# Reading mutations in a minibinder against ribosomal protein uL23

The target is large ribosomal subunit protein uL23.

Target sequence: MSWDVIKHPHVTEKAMNDMDFQNKLQFAVDDRASKGEVADAVEEQYDVTVEQVNTQNTMDGEKKAVVRLSEDDDAQEVASRIGVF

Starting binder sequence: SLPEELARRSDELLARYERAVRAGDSDADRIPADFAAFLEARAPEGSELHEQFRFRFLFYTRLYKRRARQ

Co-folded model of the target and the binder:
């Protein structure tokens, strides 16, 4: 595709708690991206398995994706590996 | 520059924190407060730069504690 699905990670206190306690990562994604496209992009880009994606509109051209990883992946370790911070 | 200064101090204290947590050293209890004081002295609370380094420091200290339990 000619546009990037994943724009950047979200870094907030809520996002950190989701990471620590629910094995979730949060991203700003293109508002044209389906949940399936978000899951595929996260899996391909970060070499993880995605169990679930929820999205929420935030502003023109963007939405927030909350991505739950499989039990074989640790969101804290993934965030460290991909340089979220 | 200020961002570079914050990064250097953050990395220095995070490295000390990781070692302290791995060793069970009580120094680990003091290090977060040391960084918070340094950060407050350098960047106003509520500023984007303050929040950026606050979250980064919190993230890595939680990661190192989790790793030490494994």
């Amino acid at each position: 595709m000619s546009w990037d699905v994943i724009k950047h990670p979200h870094v907030t206190e809520k996002a950190m708690n989701d990471m620590d306690f629910q094995n979730k990562l949060q991203f700003a994604v293109d508002d044209r991206a389906s949940k399936g496209e978000v899951a595929d992009a996260v899996e391909e880009q970060y070499d993880v398995t995605v169990e679930q994606v929820n999205t929420q509109n935030t502003m023109d051209g963007e939405k927030k994706a909350v991505v739950r990883l499989s039990e074989d992946d640790d969101a804290q370790e993934v965030a460290s590996r991909i340089g979220v911070f | 520059s200020l961002p570079e200064e914050l990064a250097r101090r953050s990395d220095e204290l995070l490295a000390r924190y990781e070692r302290a947590v791995r060793a069970g050293d009580s120094d680990a209890d003091r290090i977060p407060a040391d960084f918070a004081a340094f950060l407050e002295a350098r960047a106003p609370e509520g500023s984007e730069l303050h929040e950026q380094f606050r979250f980064r420091f919190l993230f890595y200290t939680r990661l190192y504690k989790r790793r030490a339990r494994q």

All structures here, and all verdicts on whether a mutation helps, harms or preserves binding, are computed rather than measured.

## Round 1: R56→A, L58→V and R62→Y

Q: Is the variant with R56→A, L58→V and R62→Y predicted to bind worse than the starting design?

A: Yes, it is worse. In the starting binder's helix 3, R56 rests against target F85 and L58 against target M16, while R62 hydrogen-bonds to target N17 and forms a salt bridge with target D20. The variant cannot be placed reliably on the target. Shortening two side chains and removing charge could all contribute, so no single mutation takes the blame. The starting design remains the current lead.

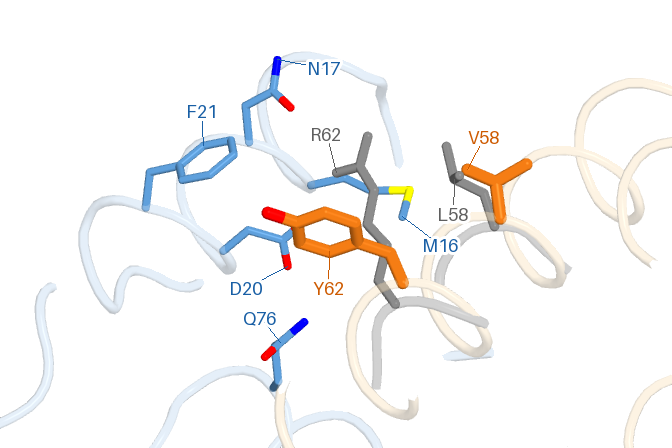
Binder R62→Y and L58→V overlaid on the earlier pose near target M16, N17 and D20, with old side chains gray, new ones orange and target residues blue. Dashes in these pictures mark polar contacts in a single prediction; the discussion ignores those that don't recur across predictions.

## Round 2: F59→R

Q: Is F59→R a predicted upgrade over the current lead for binding?

A: No, it's a downgrade. Binder F59, on helix 3, nestles among target M19, Q76, A79, S80 and F85. With arginine, no dependable binding arrangement emerges, probably because this largely nonpolar patch accommodates a charge poorly.

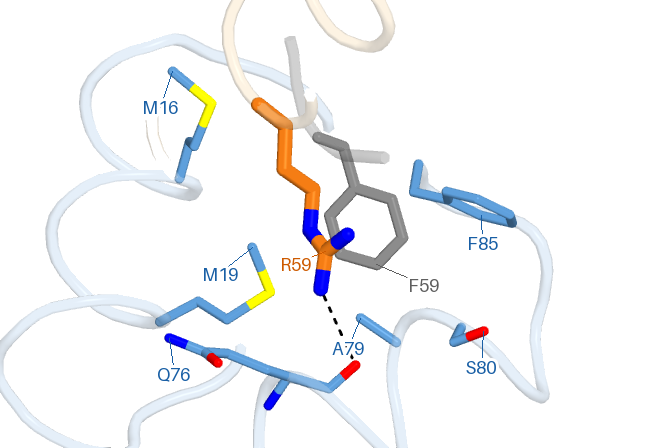
Binder F59→R among target M16, M19, Q76, A79, S80 and F85.

## Round 3: F59→L

Q: Is F59→L expected to let the binder engage the target more strongly?

A: No, less strongly. Leucine keeps the position nonpolar, yet the binder's placement becomes uncertain. Hydrophobicity alone seems insufficient: the smaller, branched side chain may not span the patch from target M19 to F85.

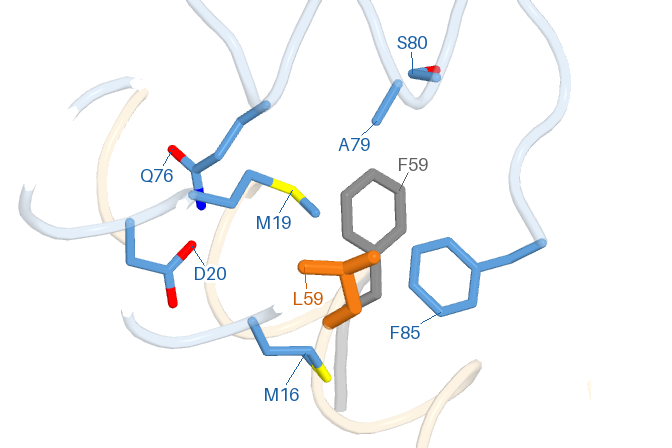
Binder F59→L overlaid on the earlier pose near target M19, Q76, A79 and F85.

## Round 4: F59→H

Q: Pick the word for the F59→H variant's predicted binding: stronger or weaker?

A: Weaker. Histidine offers a flat ring to the same patch, but a smaller and more polar one, and again no trustworthy complex forms. Together, these substitutions suggest that the site needs both bulk and nonpolar character. The binder keeps F59.

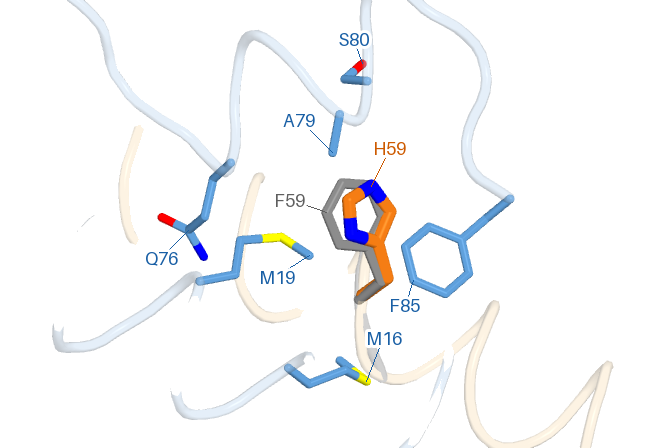
Binder F59→H overlaid on the earlier pose near target M19, A79, S80 and F85.

## Round 5: E4→D, S26→P and F55→L

Q: With E4→D, S26→P and F55→L, is the binder predicted to hold onto the target as well as before?

A: Yes, and far better. Binder positions 4, in helix 1, and 26, in a loop, make no lasting target contact before or after. On helix 3, F55 touches target V11, T12, E13 and M16, whereas L55 trades V11 for target F85. Binder R54 also gains a salt bridge to target E13, and binder F59 reaches target M16.

Leucine may let the helix seat more snugly, though this round alone cannot divide the credit. All three mutations carry forward into the current lead.

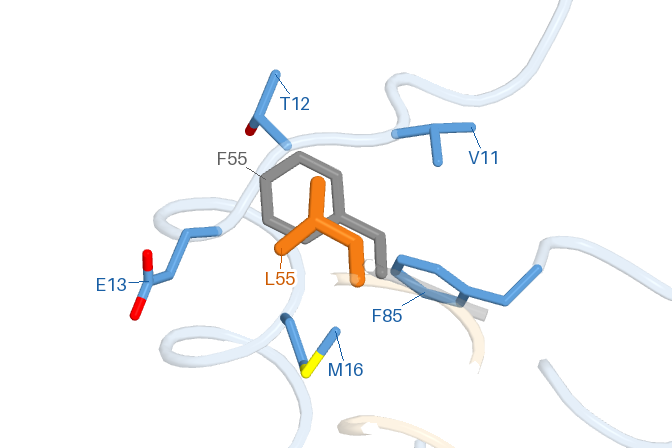
Binder F55→L beside target V11, T12, E13, M16 and F85.

## Round 6: D4→E

Q: How should the D4→E variant rank against the current lead in predicted binding?

A: Level with it. Neither acidic side chain contacts the target steadily from helix 1, so E4→D probably contributes little to the previous gain. The binder keeps D4.

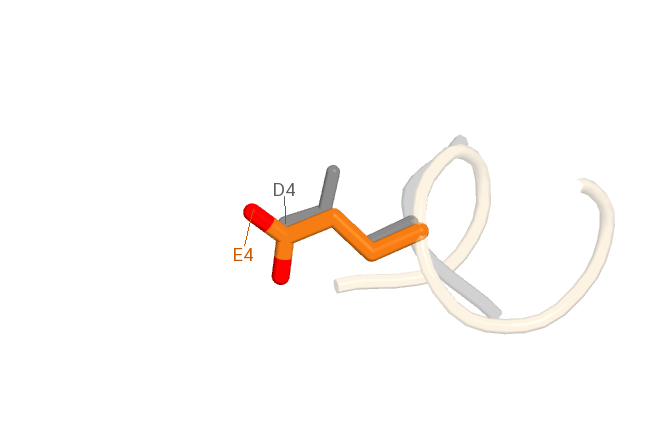
Binder D4→E, with no target residue near enough to draw.

## Round 7: R67→Q

Q: Is the R67→Q variant modelled as worse at binding than the current lead?

A: Yes, it is worse. Binder R67, on helix 3, forms a salt bridge with target E77. Glutamine still hydrogen-bonds to that glutamate, but its neutral amide probably cannot replace the attraction between opposite charges. R67 stays.

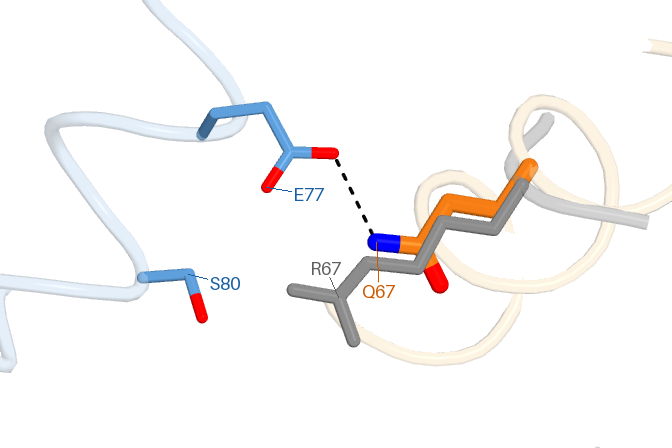
Binder R67→Q near target E77 and S80.

## Round 8: P3→E

Q: Is P3→E an upgrade in computed binding?

A: No, it's a sideways move. Neither proline nor glutamate at this helix 1 position keeps contact with the target. Elsewhere, binder R56 gains a hydrogen bond to the backbone of target F85, with no evident benefit. The current lead is unchanged.

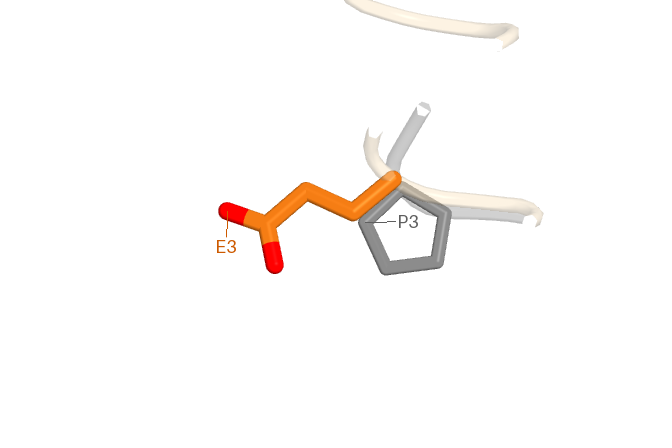
Binder P3→E, with no target residue within drawing range.

## Round 9: R67→M

Q: Will R67→M let the modelled binder engage the target more strongly?

A: No, far less strongly. The salt bridge to target E77 disappears, and methionine finds no stable contact in its place. Glutamine at least keeps a hydrogen bond and costs less, suggesting that this position needs polar chemistry as well as length. The mutation is dropped.

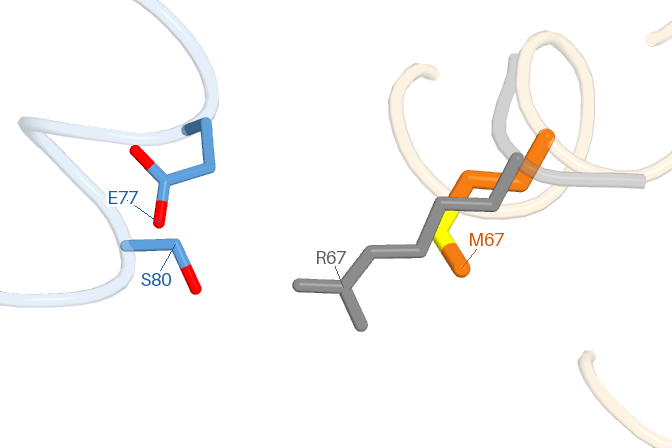
Binder R67→M near target E77 and S80.

## Round 10: L55→N, F59→I and R66→H

Q: Which word fits predicted binding with L55→N, F59→I and R66→H: stronger or weaker?

A: Weaker, by a wide margin. The variant has no reliable docked position. Asparagine makes binder position 55 polar where leucine meets target M16 and F85, and isoleucine removes the ring at 59. Histidine replaces binder R66, which pairs with the charge of target D74 and hydrogen-bonds to target Q76. Each could hurt, but their effects cannot be separated, and none is kept.

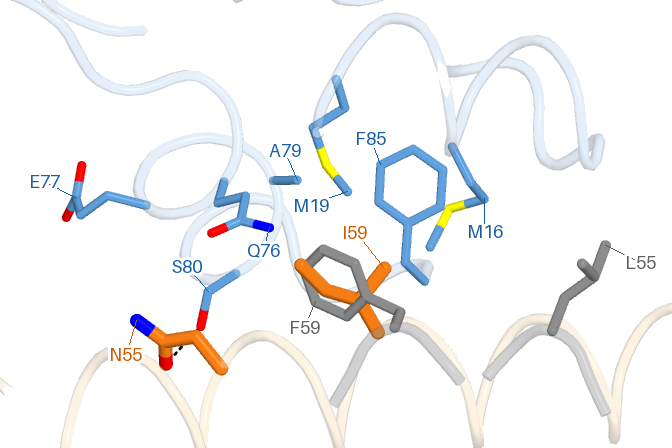
Binder F59→I and L55→N near target M16, M19, Q76 and F85.

## Round 11: R67→H

Q: Is the R67→H variant expected to hold onto the target as well as the current lead?

A: No, it holds on less well. Histidine lies against target E77 and hydrogen-bonds to it, but the salt bridge is gone. Since histidine is mostly uncharged at neutral pH, this echoes glutamine: a hydrogen bond appears to be only a partial substitute. The binder retains R67.

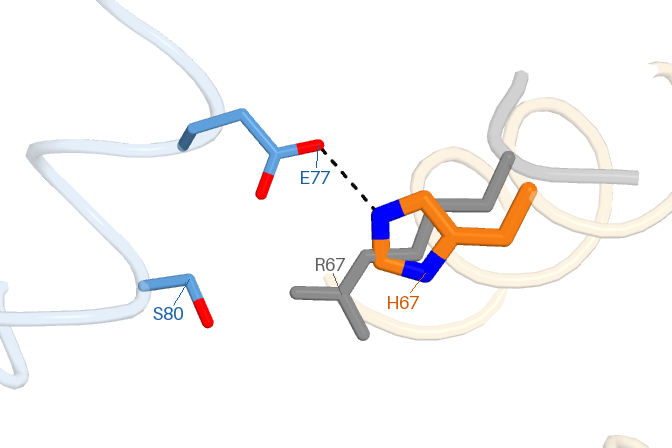
Binder R67→H near target E77 and S80.

## Round 12: R54→Y

Q: Where should R54→Y rank against the current lead in predicted binding?

A: Below it. Binder R54, on helix 3, forms a salt bridge with target E13, while tyrosine only grazes that residue. Losing the charge pair is the likely cost, and R54 stays.

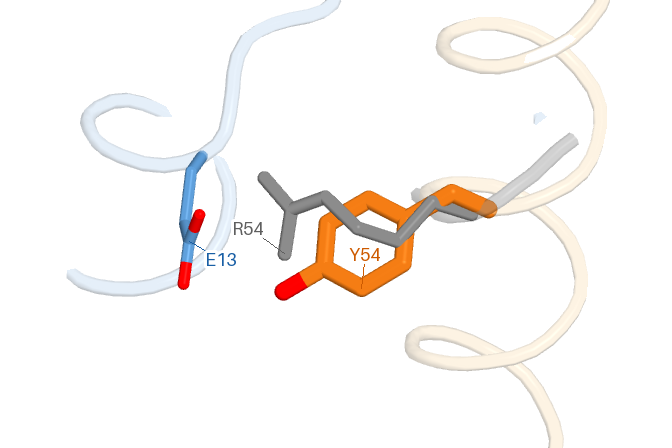
Binder R54→Y beside target E13.

## Round 13: R66→K

Q: Is the R66→K variant predicted to bind worse than the current lead?

A: No, it is better. Lysine preserves the salt bridge to target D74 and the hydrogen bond to target Q76, giving up arginine's packing against Q76. The contacts do not explain the gain, though the slimmer side chain may fit more easily. K66 joins the current lead.

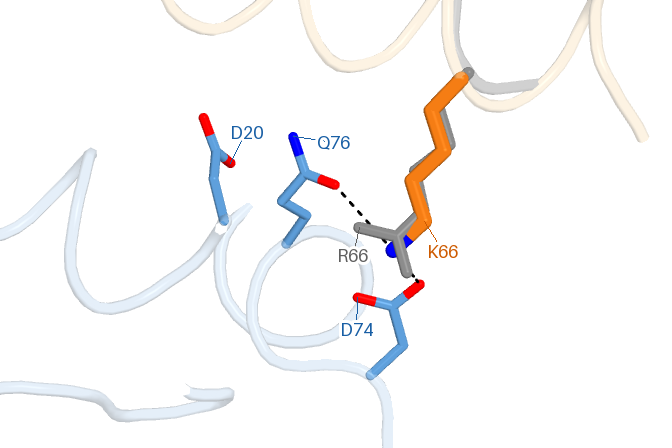
Binder R66→K near target D20, D74 and Q76.

## Round 14: H50→Y, L55→I and F57→Y

Q: Are H50→Y, L55→I and F57→Y together a predicted upgrade for binding?

A: No, they are a large downgrade. Binder positions 50 and 57, on helix 3, lack persistent target contacts in either form. Binder I55 still meets target T12 and F85 but loses E13 and M16, and a new hydrogen bond from binder R56 to the target F85 backbone does not compensate. Isoleucine branches nearer the backbone and may fit poorly, although the tyrosines could also matter. All three are discarded.

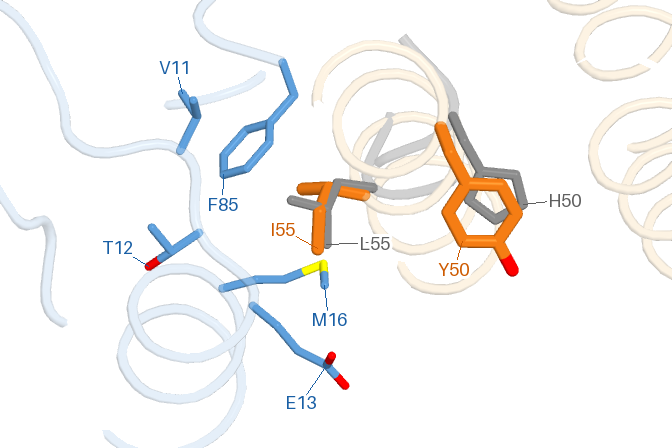
Binder L55→I and H50→Y with target V11, T12, E13, M16 and F85.

## Round 15: L55→F

Q: Is L55→F expected to make the binder engage the target more strongly?

A: No, far less strongly. Phenylalanine regains target V11 but loses target F85, and the salt bridge between binder R54 and target E13 breaks. This lone reversal isolates position 55 and supports leucine as a major source of the gain in round 5. The bulkier ring may keep its neighbor from pairing up. L55 remains.

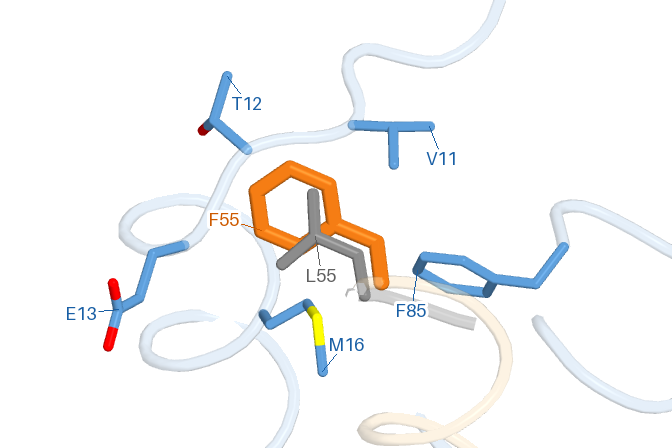
Binder L55→F beside target V11, T12, E13, M16 and F85.

## Round 16: R62→Y, L63→Y and K66→H

Q: Pick the word for computed binding with R62→Y, L63→Y and K66→H: stronger or weaker?

A: Much weaker. In the current lead, binder R62 and K66 pair with target D20 and D74, while binder L63 lies against target Q76 and E77. With rings at all three positions, no convincing complex emerges. Lost charges and crowding are plausible causes, but neither is isolated. The current lead stands.

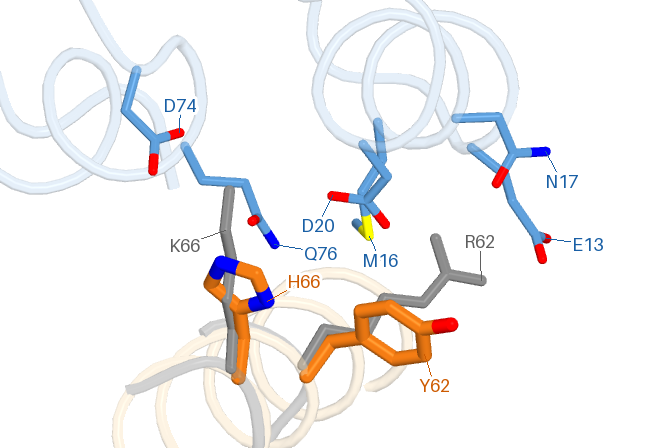
Binder R62→Y and K66→H overlaid on the earlier pose near target N17, D20, D74 and Q76.

## What the target wants from a binder

The best design comes from round 13. It carries E4→D, S26→P, F55→L and R66→K, and is predicted to bind far better than the start, with a confidently modelled interface.

Final binder sequence: SLPDELARRSDELLARYERAVRAGDPDADRIPADFAAFLEARAPEGSELHEQFRLRFLFYTRLYKKRARQ

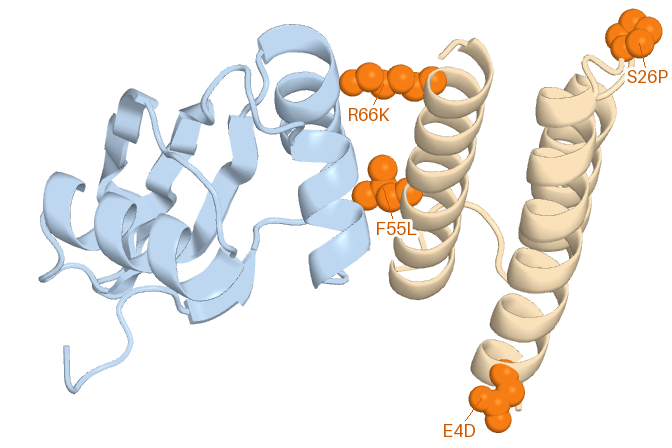
The whole final complex, with the target pale blue, the binder pale orange and side chains that differ from the start as orange spheres.

The predictions favor an interface carried by binder helix 3, with a carefully shaped nonpolar center. Phenylalanine suits position 59, against target M16, M19, Q76, A79, S80 and F85. Leucine suits position 55, against target T12, E13, M16 and F85. Binder R56, L58 and L63 add packing, though none is tested alone.

Around this center, the predictions favor positive side chains facing the target's acids: binder R54 with target E13, binder K66 with target D74, and binder R67 with target E77. Lysine outranks arginine at 66. Binder R62 pairs similarly with target D20, but is only ever changed alongside other residues.

The predictions disfavor charged, polar or smaller replacements at binder position 59, phenylalanine and possibly isoleucine at 55, and neutral replacements at 54 or 67. The mutations tried at binder positions 3 and 4 make little difference, and the separate effect of S26→P remains unknown.